Designing a minibinder for DNA repair protein RadC

Target, RadC from Macrococcus bovicus: MKMKQNNLWKLLSKSGQEVTKHLSIHEILDLHFINSHKKLTPNDKKKLLTIAEDFIAYNRTDEIDRIKSPTDVSDLMMPELRGKSQEELHMLCLNTKNQVIHREMVFKGSLNASIVHPREIFRITLRYATVNIIIVHNHPSGDPTPSQEDIEATNRLINCRTLFGIEVLDHVVIGNGDYVSIREKGRWKCL

Starting binder: MTLQELKELYPDFQDASAERMRELQAAGDEAGQRALERIRRMVKRRFEKEEARTKRREAREARNQ

The predicted pose of the binder on its target:
């Protein structure tokens, strides 16, 4: 949880709190900072080094996009995808708080080639601490209306949940300034 | 999901996880290797359970013809 990361400074001495209160989690857990700052007590440094060792596998950015609705997906991805001349399929990898921890283009090409193979989903999700995914692709025509192939590809990806336990939260189709959420359209197989 | 669809899905996971294991081995990441092996065992168990369920369901559906 981001609030727990922002509360790290409260574990420190008064002088440690003074120098860390307004710093991000990345700045506080920077080994150069920990080892060199005069106002960190030896006990402060010991605590921070222990926490830094435990934190190394987690997302290191201070600002993480959180997805609460398909509008958030559109806001994030429209600037990149509108106006592209080919279909591109992108995957958003989310943690338990629906924060985007990774974005990757998975596929580029014609409608028939836009179907994502489960192998690529497994390849990407095994590299990150992924709990949920969102699929996003564009229609170069500018019309975000999902095709039958888009719906079928979505349903096949949902099957990955059976083996791996990763939820596909939505599939969002990006047009030219507008979008369609396949989940909101009610064409979503609930398994 | 049909039994055939399930049986096609599992090799995709096996391939992806084998590739990831090779990457972790090349990087010397022993903790990552142990974590991936736990995931591989979990997925294998889930596949076996779901394979059995799907096989029984399809056999029942065939008899109801």
């Amino acid at each position: 949880m981001k609030m727990k990361q922002n509360n790290l400074w409260k574990l420190l001495s008064k002088s440690g709190q003074e120098v860390t209160k307004h710093l991000s989690i990345h700045e506080i857990l920077d080994l150069h900072f920990i080892n060199s700052h005069k106002k960190l007590t030896p006990n402060d440094k010991k605590k921070l080094l222990t926490i830094a060792e435990d934190f190394i596998a987690y997302n290191r950015t201070d600002e993480i996009d959180r997805i609460k609705s398909p509008t958030d997906v559109s806001d994030l991805m429209m600037p990149e995808l509108r106006g592209k001349s080919q279909e591109e399929l992108h995957m958003l990898c989310l943690n338990t708080k629906n924060q985007v921890i990774h974005r990757e283009m998975v596929f580029k090409g014609s409608l028939n080639a836009s179907i994502v193979h489960p192998r690529e989903i497994f390849r990407i999700t095994l590299r990150y601490a992924t709990v949920n995914i969102i699929i996003v692709h564009n229609h170069p025509s500018g019309d975000p209306t999902p095709s039958q192939e888009d719906i079928e590809a979505t349903n096949r990806l949902i099957n990955c949940r059976t083996l791996f336990g990763i939820e596909v939260l939505d599939h969002v189709v990006i047009g030219n300034g507008d979008y369609v959420s396949i989940r909101e359209k009610g064409r979503w197989k609930c398994l | 999901m049909t039994l055939q669809e399930l049986k096609e899905l599992y090799p995709d996971f096996q391939d992806a996880s084998a590739e990831r294991m090779r990457e972790l081995q090349a990087a010397g990441d022993e903790a990552g290797q142990r974590a991936l092996e736990r995931i591989r065992r979990m997925v294998k168990r889930r596949f076996e359970k779901e394979e059995a369920r799907t096989k029984r369901r399809e056999a029942r559906e065939a008899r109801n013809q």

The structures and outcomes described here are computed predictions, and none has been verified by measurement.

Step 1. What happens with glutamate in place of Arg40 and asparagine in place of Arg46, both in the binder's second helix? Prediction: binding is greatly improved, and this design becomes the baseline. Position 40 makes no steady target contact before or after. Asn46, like the arginine, rests against the target's Leu163 and hydrogen-bonds to its backbone, so the contacts do not explain the gain. Shedding positive charge may help near an arginine-rich target surface, but neither replacement can be credited alone.

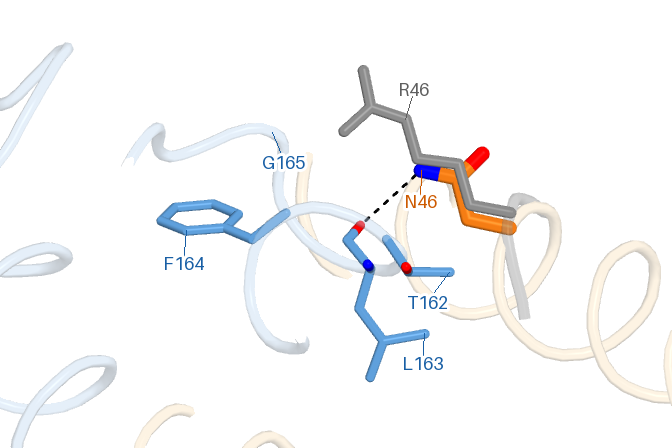
Asparagine in place of binder Arg46 near target Thr162, Leu163 and Phe164, with the old side chain gray, the new one orange and target residues blue. These views use one predicted model apiece and draw its polar contacts as dashes; some don't hold up in repeat predictions, and the text doesn't count them.

Step 2. How does the binder fare with histidine in place of Arg20 in the first helix and tryptophan in place of Phe47 in the second? Prediction: binding is much weaker, so the baseline stays. Arg20 lies against the target's Leu126 and Arg127, despite sharing the latter's charge, and Phe47 meets target Leu163. The variant has no reliable modelled pose. Histidine may lack arginine's reach, or tryptophan may be too bulky.

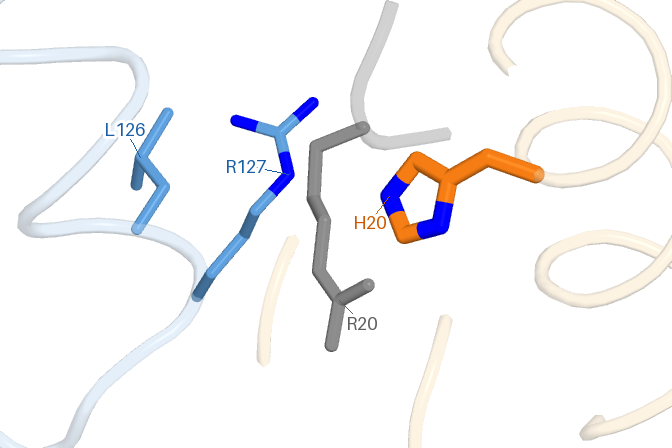
Histidine in place of binder Arg20, overlaid on the earlier pose, beside target Leu126 and Arg127.

Step 3. What follows from tyrosine in place of Phe13 and glutamine in place of Glu19, both in the binder's first helix? Prediction: this is a far poorer binder, and the pair is dropped. In the baseline, Phe13 sits against the target's Phe122 and Leu126, while Glu19 forms salt bridges with target Arg119 and Arg127. The variant cannot be placed with confidence. Adding a hydroxyl to a hydrophobic contact could be costly, as could neutralizing the glutamate.

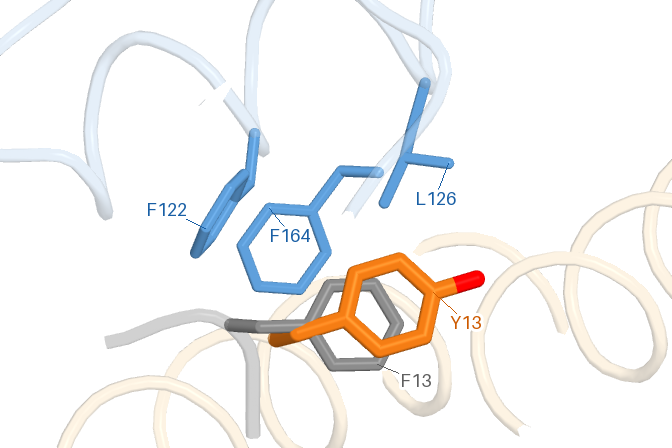
Tyrosine in place of binder Phe13, with target Phe122, Leu126 and Phe164.

Step 4. What is the effect of glycine in place of Phe47 and glutamine in place of Glu50 in the binder's second helix? Prediction: the modelled interaction gets much weaker, and neither is kept. The original side chains touch the target's Leu163 and Thr162, respectively, and no dependable pose emerges without them. Glycine removes the ring and tends to destabilize helices, a plausible cause, though the lost charge at position 50 may also matter.

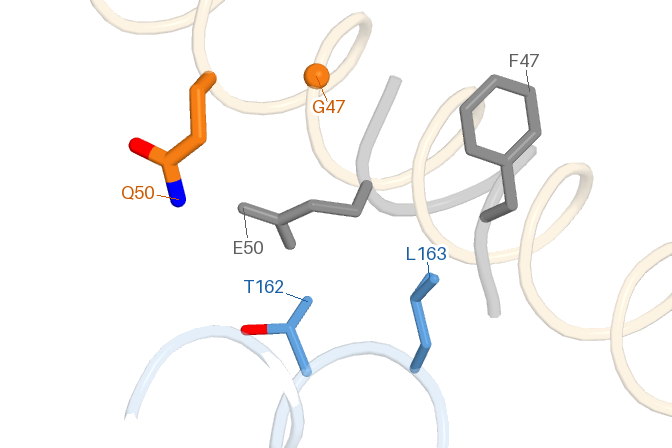
Glycine and glutamine in place of binder Phe47 and Glu50, overlaid on the earlier pose, near target Thr162 and Leu163.

Step 5. What happens with glutamine in place of Glu8 and arginine in place of Pro11 in the binder's first helix? Prediction: binding is much stronger, and both join the step 1 replacements in the baseline. Neither position touches the target steadily, before or after, so contacts offer no explanation. Proline lacks the backbone NH used in helical hydrogen bonds, and removing it may steady this helix. The pair also adds positive charge, so step 1 gives no general rule about net charge.

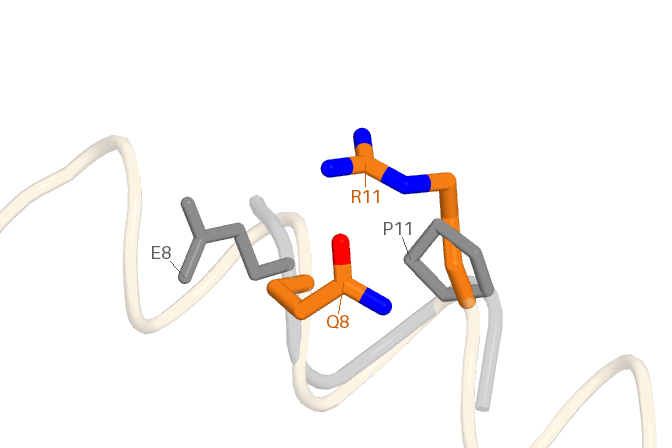
Glutamine and arginine in place of binder Glu8 and Pro11, with the old binder overlaid on the new pose and no target residue close enough to draw.

Step 6. How does the binder respond to isoleucine in place of Ala16 in the first helix and tyrosine in place of Ile39 in the second? Prediction: the pair is expected to reduce affinity sharply and is discarded. Ile16 keeps alanine's contacts with the target's Phe122 and Arg123 and adds Arg119. Tyr39 still meets target Phe164, now hydrogen-bonding to its backbone, and reaches Leu126.

The pose shifts, however. Binder Asp12 gains a salt bridge to target Arg119, and binder Asn46 a hydrogen bond to the backbone of target Thr162. Meanwhile the binder's Met1, Leu9 and Tyr10 lose the target's Thr162, Asn159 and Leu163, respectively. The larger side chains may gain local contacts at the expense of the overall fit.

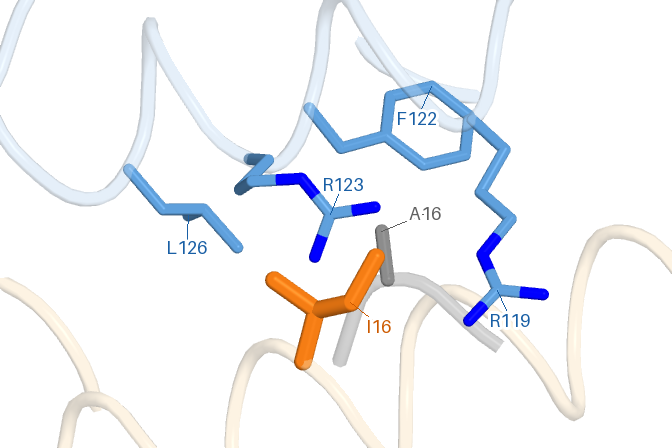
Isoleucine in place of binder Ala16, with target Arg119, Phe122, Arg123 and Leu126.

Step 7. What comes of tyrosine in place of Met1 in the binder's opening loop and methionine in place of Leu36 in its second helix? Prediction: binding is greatly reduced, and the baseline stands. Met1 lies against the target's Asn159 and Thr162, which Tyr1 only grazes. Met36 makes fuller contact with target Leu126 than leucine does. That gain may not make up for losing flexible methionine's fit at the chain's tip.

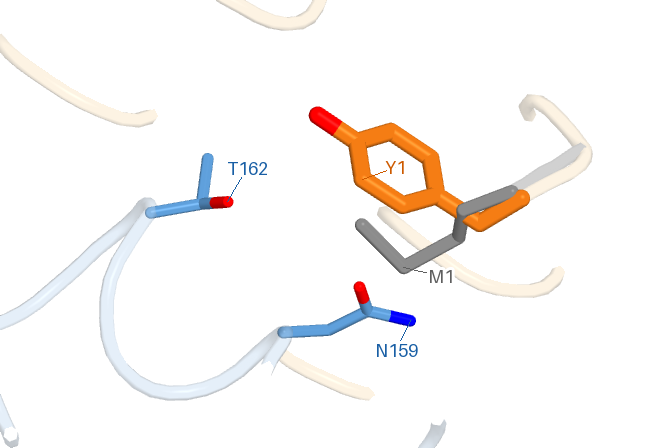
Tyrosine in place of binder Met1 near target Asn159 and Thr162, with the old binder overlaid on the new pose.

Step 8. What happens with leucine in place of Phe13 in the binder's first helix and arginine in place of Val43 in its second? Prediction: the modelled interaction weakens greatly, so both are set aside. Phe13 covers the target's Phe122 and Leu126, and Val43 meets target Leu163 and Phe164. The variant's position is uncertain. Leucine may cover less of this hydrophobic patch, and a long, charged arginine probably suits it poorly.

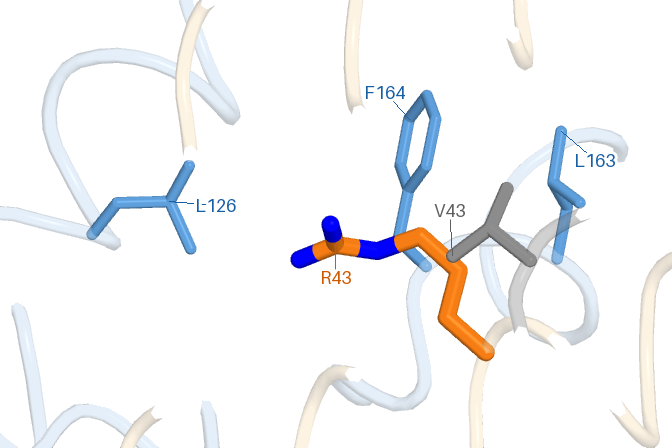
Arginine in place of binder Val43, with target Leu126, Leu163 and Phe164.

Step 9. What is the effect of tyrosine in place of Ala16 and isoleucine in place of Ser17 in the binder's first helix? Prediction: the variant is a much poorer binder and is not adopted. Ala16 fits against the target's Phe122 and Arg123, and Ser17 just brushes target Leu126. No trustworthy pose is found with the larger residues. Together with step 6, this suggests little spare room at position 16, although neither step isolates it.

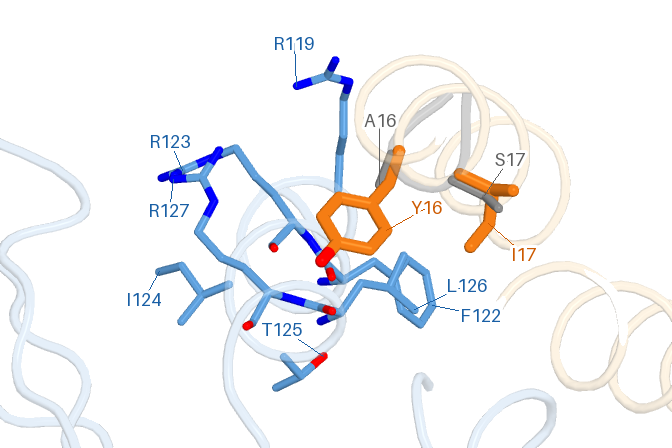
Tyrosine and isoleucine in place of binder Ala16 and Ser17, overlaid on the earlier pose, beside target Arg119 and Phe122 through Arg127.

Step 10. How does the design fare with leucine in place of Ile39 and isoleucine in place of Glu50 in the binder's second helix? Prediction: binding is far weaker, and the baseline is retained. Ile39 rests on the target's Phe164, whereas Leu39 only skims it and Leu126. Ile50 still touches target Thr162. Binder Met1 and Ala16 also lose target Thr162 and Arg123, respectively. Leucine and isoleucine are the same size, so branching may matter at position 39.

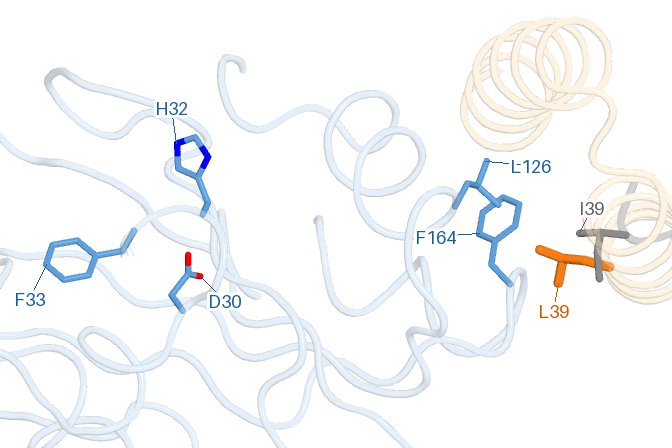
Leucine in place of binder Ile39, with target Asp30, His32, Phe33, Leu126 and Phe164.

Step 11. What follows from proline in place of Leu9 in the binder's first helix and valine in place of Met42 in its second? Prediction: binding is strongly reduced, and neither carries forward. Leu9 nestles among the target's Pro118, Phe122, Asn159, Cys160 and Leu163, while Met42 has no steady target contact. The variant yields no credible pose. Proline probably fills this pocket poorly and may also distort the helix.

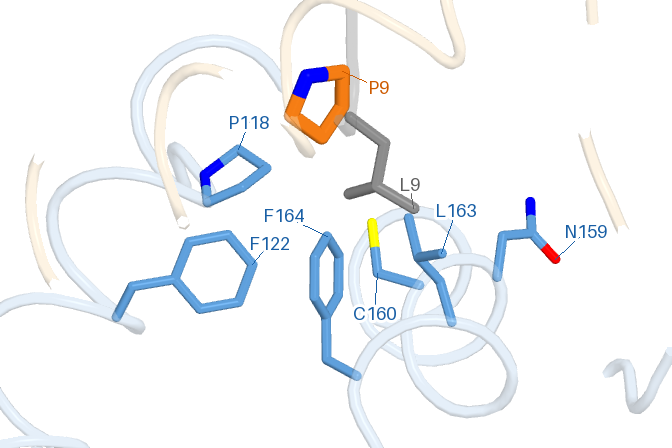
Proline in place of binder Leu9, with target Pro118, Phe122, Asn159, Cys160, Leu163 and Phe164.

Step 12. What happens with glutamine in place of Leu6 and tryptophan in place of Glu19 in the binder's first helix? Prediction: the pair is expected to reduce affinity greatly, so the baseline holds. Leu6 lightly touches the target's Thr162 and Leu163, and Glu19 now pairs with target Arg119 alone. The variant's placement is unresolved. Tryptophan cannot form that salt bridge, and a polar residue at position 6 might disturb the binder's own packing.

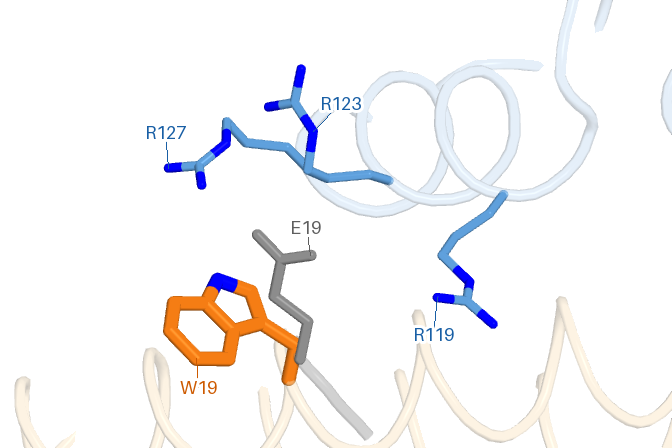
Tryptophan in place of binder Glu19, near target Arg119, Arg123 and Arg127.

Step 13. What comes of isoleucine in place of Met42 and valine in place of Phe47 in the binder's second helix? Prediction: the modelled interaction is much weaker, and both are dropped. Position 42 still lacks steady target contact, and Val47 scarcely reaches the target's Leu163. Binder Tyr10 and Val43 lose Leu163 too, and binder Ile39 loses target Phe164. Phenylalanine's ring may support this whole cluster, though two new beta-branched residues could also unsettle the helix.

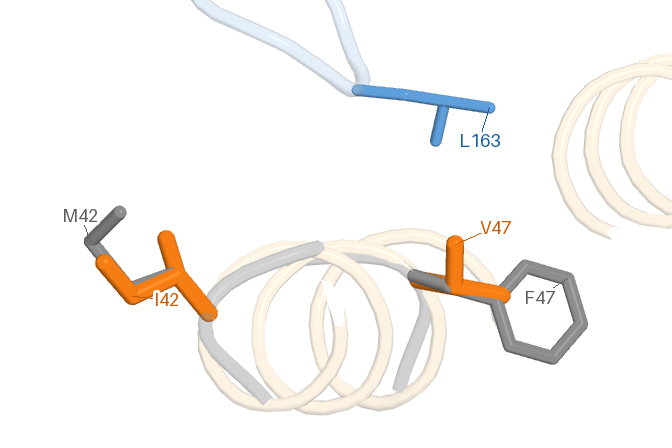
Isoleucine and valine in place of binder Met42 and Phe47 near target Leu163, with the old binder overlaid on the new pose.

Step 14. How does the binder respond to tryptophan in place of both Asp15 and Glu19 in its first helix? Prediction: it becomes a far poorer binder, and the pair is discarded. Trp15 lies against the target's Arg119, as aspartate does, but Trp19 loses the salt bridge to that arginine and finds no steady partner. In line with steps 3 and 12, the target's arginines appear to favor negative charge here.

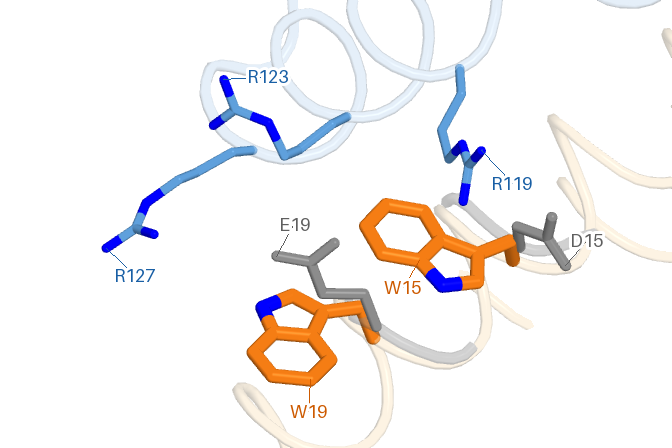
Tryptophans in place of binder Asp15 and Glu19, with target Arg119, Arg123 and Arg127.

Step 15. What is the effect of histidine in place of Arg38 and lysine in place of Ile39 in the binder's second helix? Prediction: binding is greatly reduced, leaving the baseline as it is. Neither residue at position 38 steadily touches the target. Lys39 trades hydrophobic contact with target Phe164 for a hydrogen bond to its backbone. The binder's Met1, Leu9 and Ala16 lose the target's Thr162, Asn159 and Arg123, respectively. As in step 6, a hydrogen bond seems a poor substitute for isoleucine's fit.

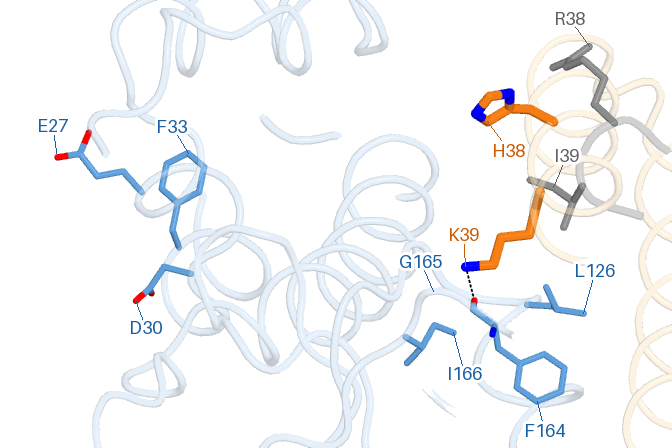
Histidine and lysine in place of binder Arg38 and Ile39, with target residues including Phe33, Leu126, Phe164 and Gly165.

Step 16. What happens with methionine in place of Leu9 in the binder's first helix and tryptophan in place of Met42 in its second? Prediction: binding is much weaker, and neither is kept. Met9 retains all of leucine's partners, and Trp42 reaches the target's Phe164. Binder Leu6 settles against target Leu163, and binder Asp15 gains a salt bridge to target Arg119, while binder Ala16 loses target Arg123. These changes, mostly gains, do not explain the outcome.

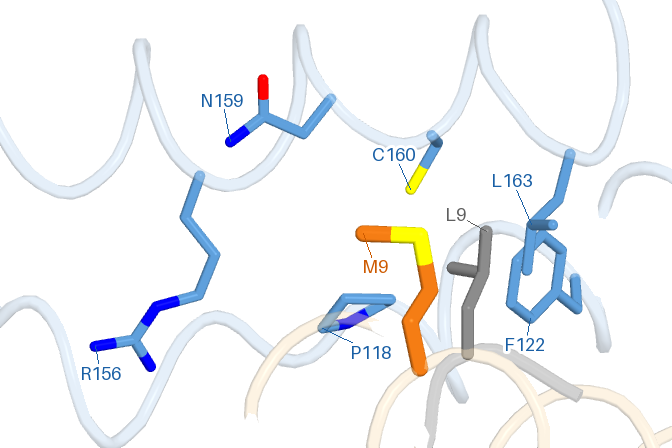
Methionine in place of binder Leu9, with target Pro118, Phe122, Arg156, Asn159, Cys160 and Leu163.

Step 17. What follows from asparagine in place of Arg38 and tyrosine in place of Glu50 in the binder's second helix? Prediction: binding is reduced, and the baseline stays. Position 38 remains without steady target contact. Tyr50 touches the target's Thr162, as glutamate does, but binder Phe47, one helical turn away, loses target Leu163. That loss may contribute, though its cause is unclear.

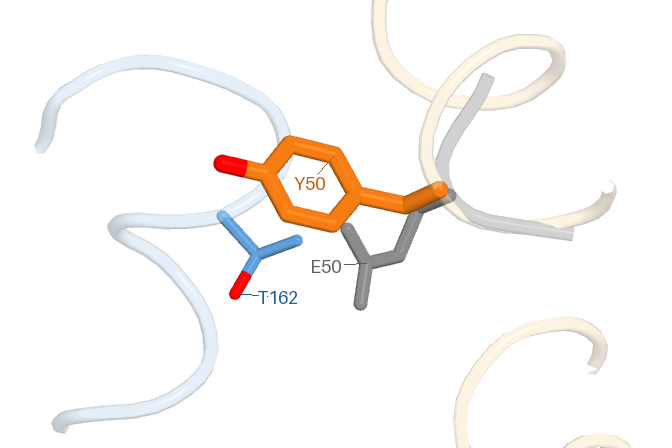
Tyrosine in place of binder Glu50, beside target Thr162.

The best design is the one from step 5, a far better predicted binder than the start, with a confidently modelled interface. It carries glutamine in place of Glu8, arginine in place of Pro11, glutamate in place of Arg40 and asparagine in place of Arg46.

Final binder: MTLQELKQLYRDFQDASAERMRELQAAGDEAGQRALERIERMVKRNFEKEEARTKRREAREARNQ

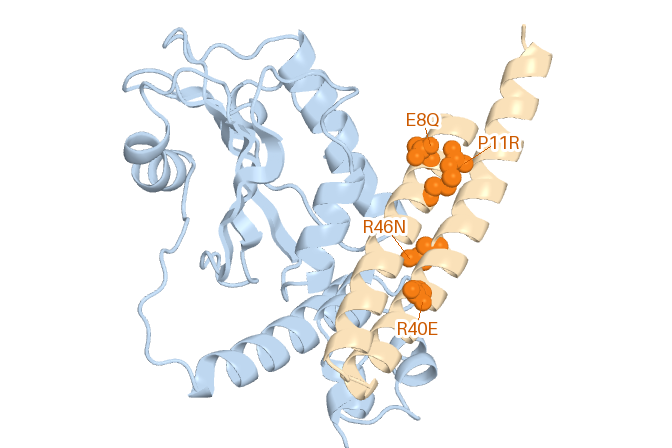
The final complex, with the target pale blue, the binder pale orange and the side chains that differ from the start as orange spheres.

What does RadC want from a binder? Every step makes paired replacements, so preferences at single positions are inferences. The predictions favor a close hydrophobic fit over the target's Phe122, Leu126, Leu163 and Phe164. On the binder, that means leucine in the pocket at position 9, phenylalanine at 13 and 47, small alanine at 16, and compact, branched isoleucine and valine at 39 and 43, with Tyr10 also meeting target Leu163.

Around this patch, they favor acidic side chains facing the target's arginines, with binder Glu19 pairing with Arg119 and binder Glu23 with Arg127. Binder Met1 and Glu50 lie against target Thr162, and Asn46 suffices for the hydrogen bond to the backbone of target Leu163. Positions without steady contact deserve attention too, since both predicted gains involve them.

The predictions argue against proline at binder position 9, extra bulk at 16, charge at 39 or 43, resizing the ring at 47 and removing the acid at 19. They also argue against adding contacts for their own sake, especially when those come at the cost of the existing hydrophobic fit.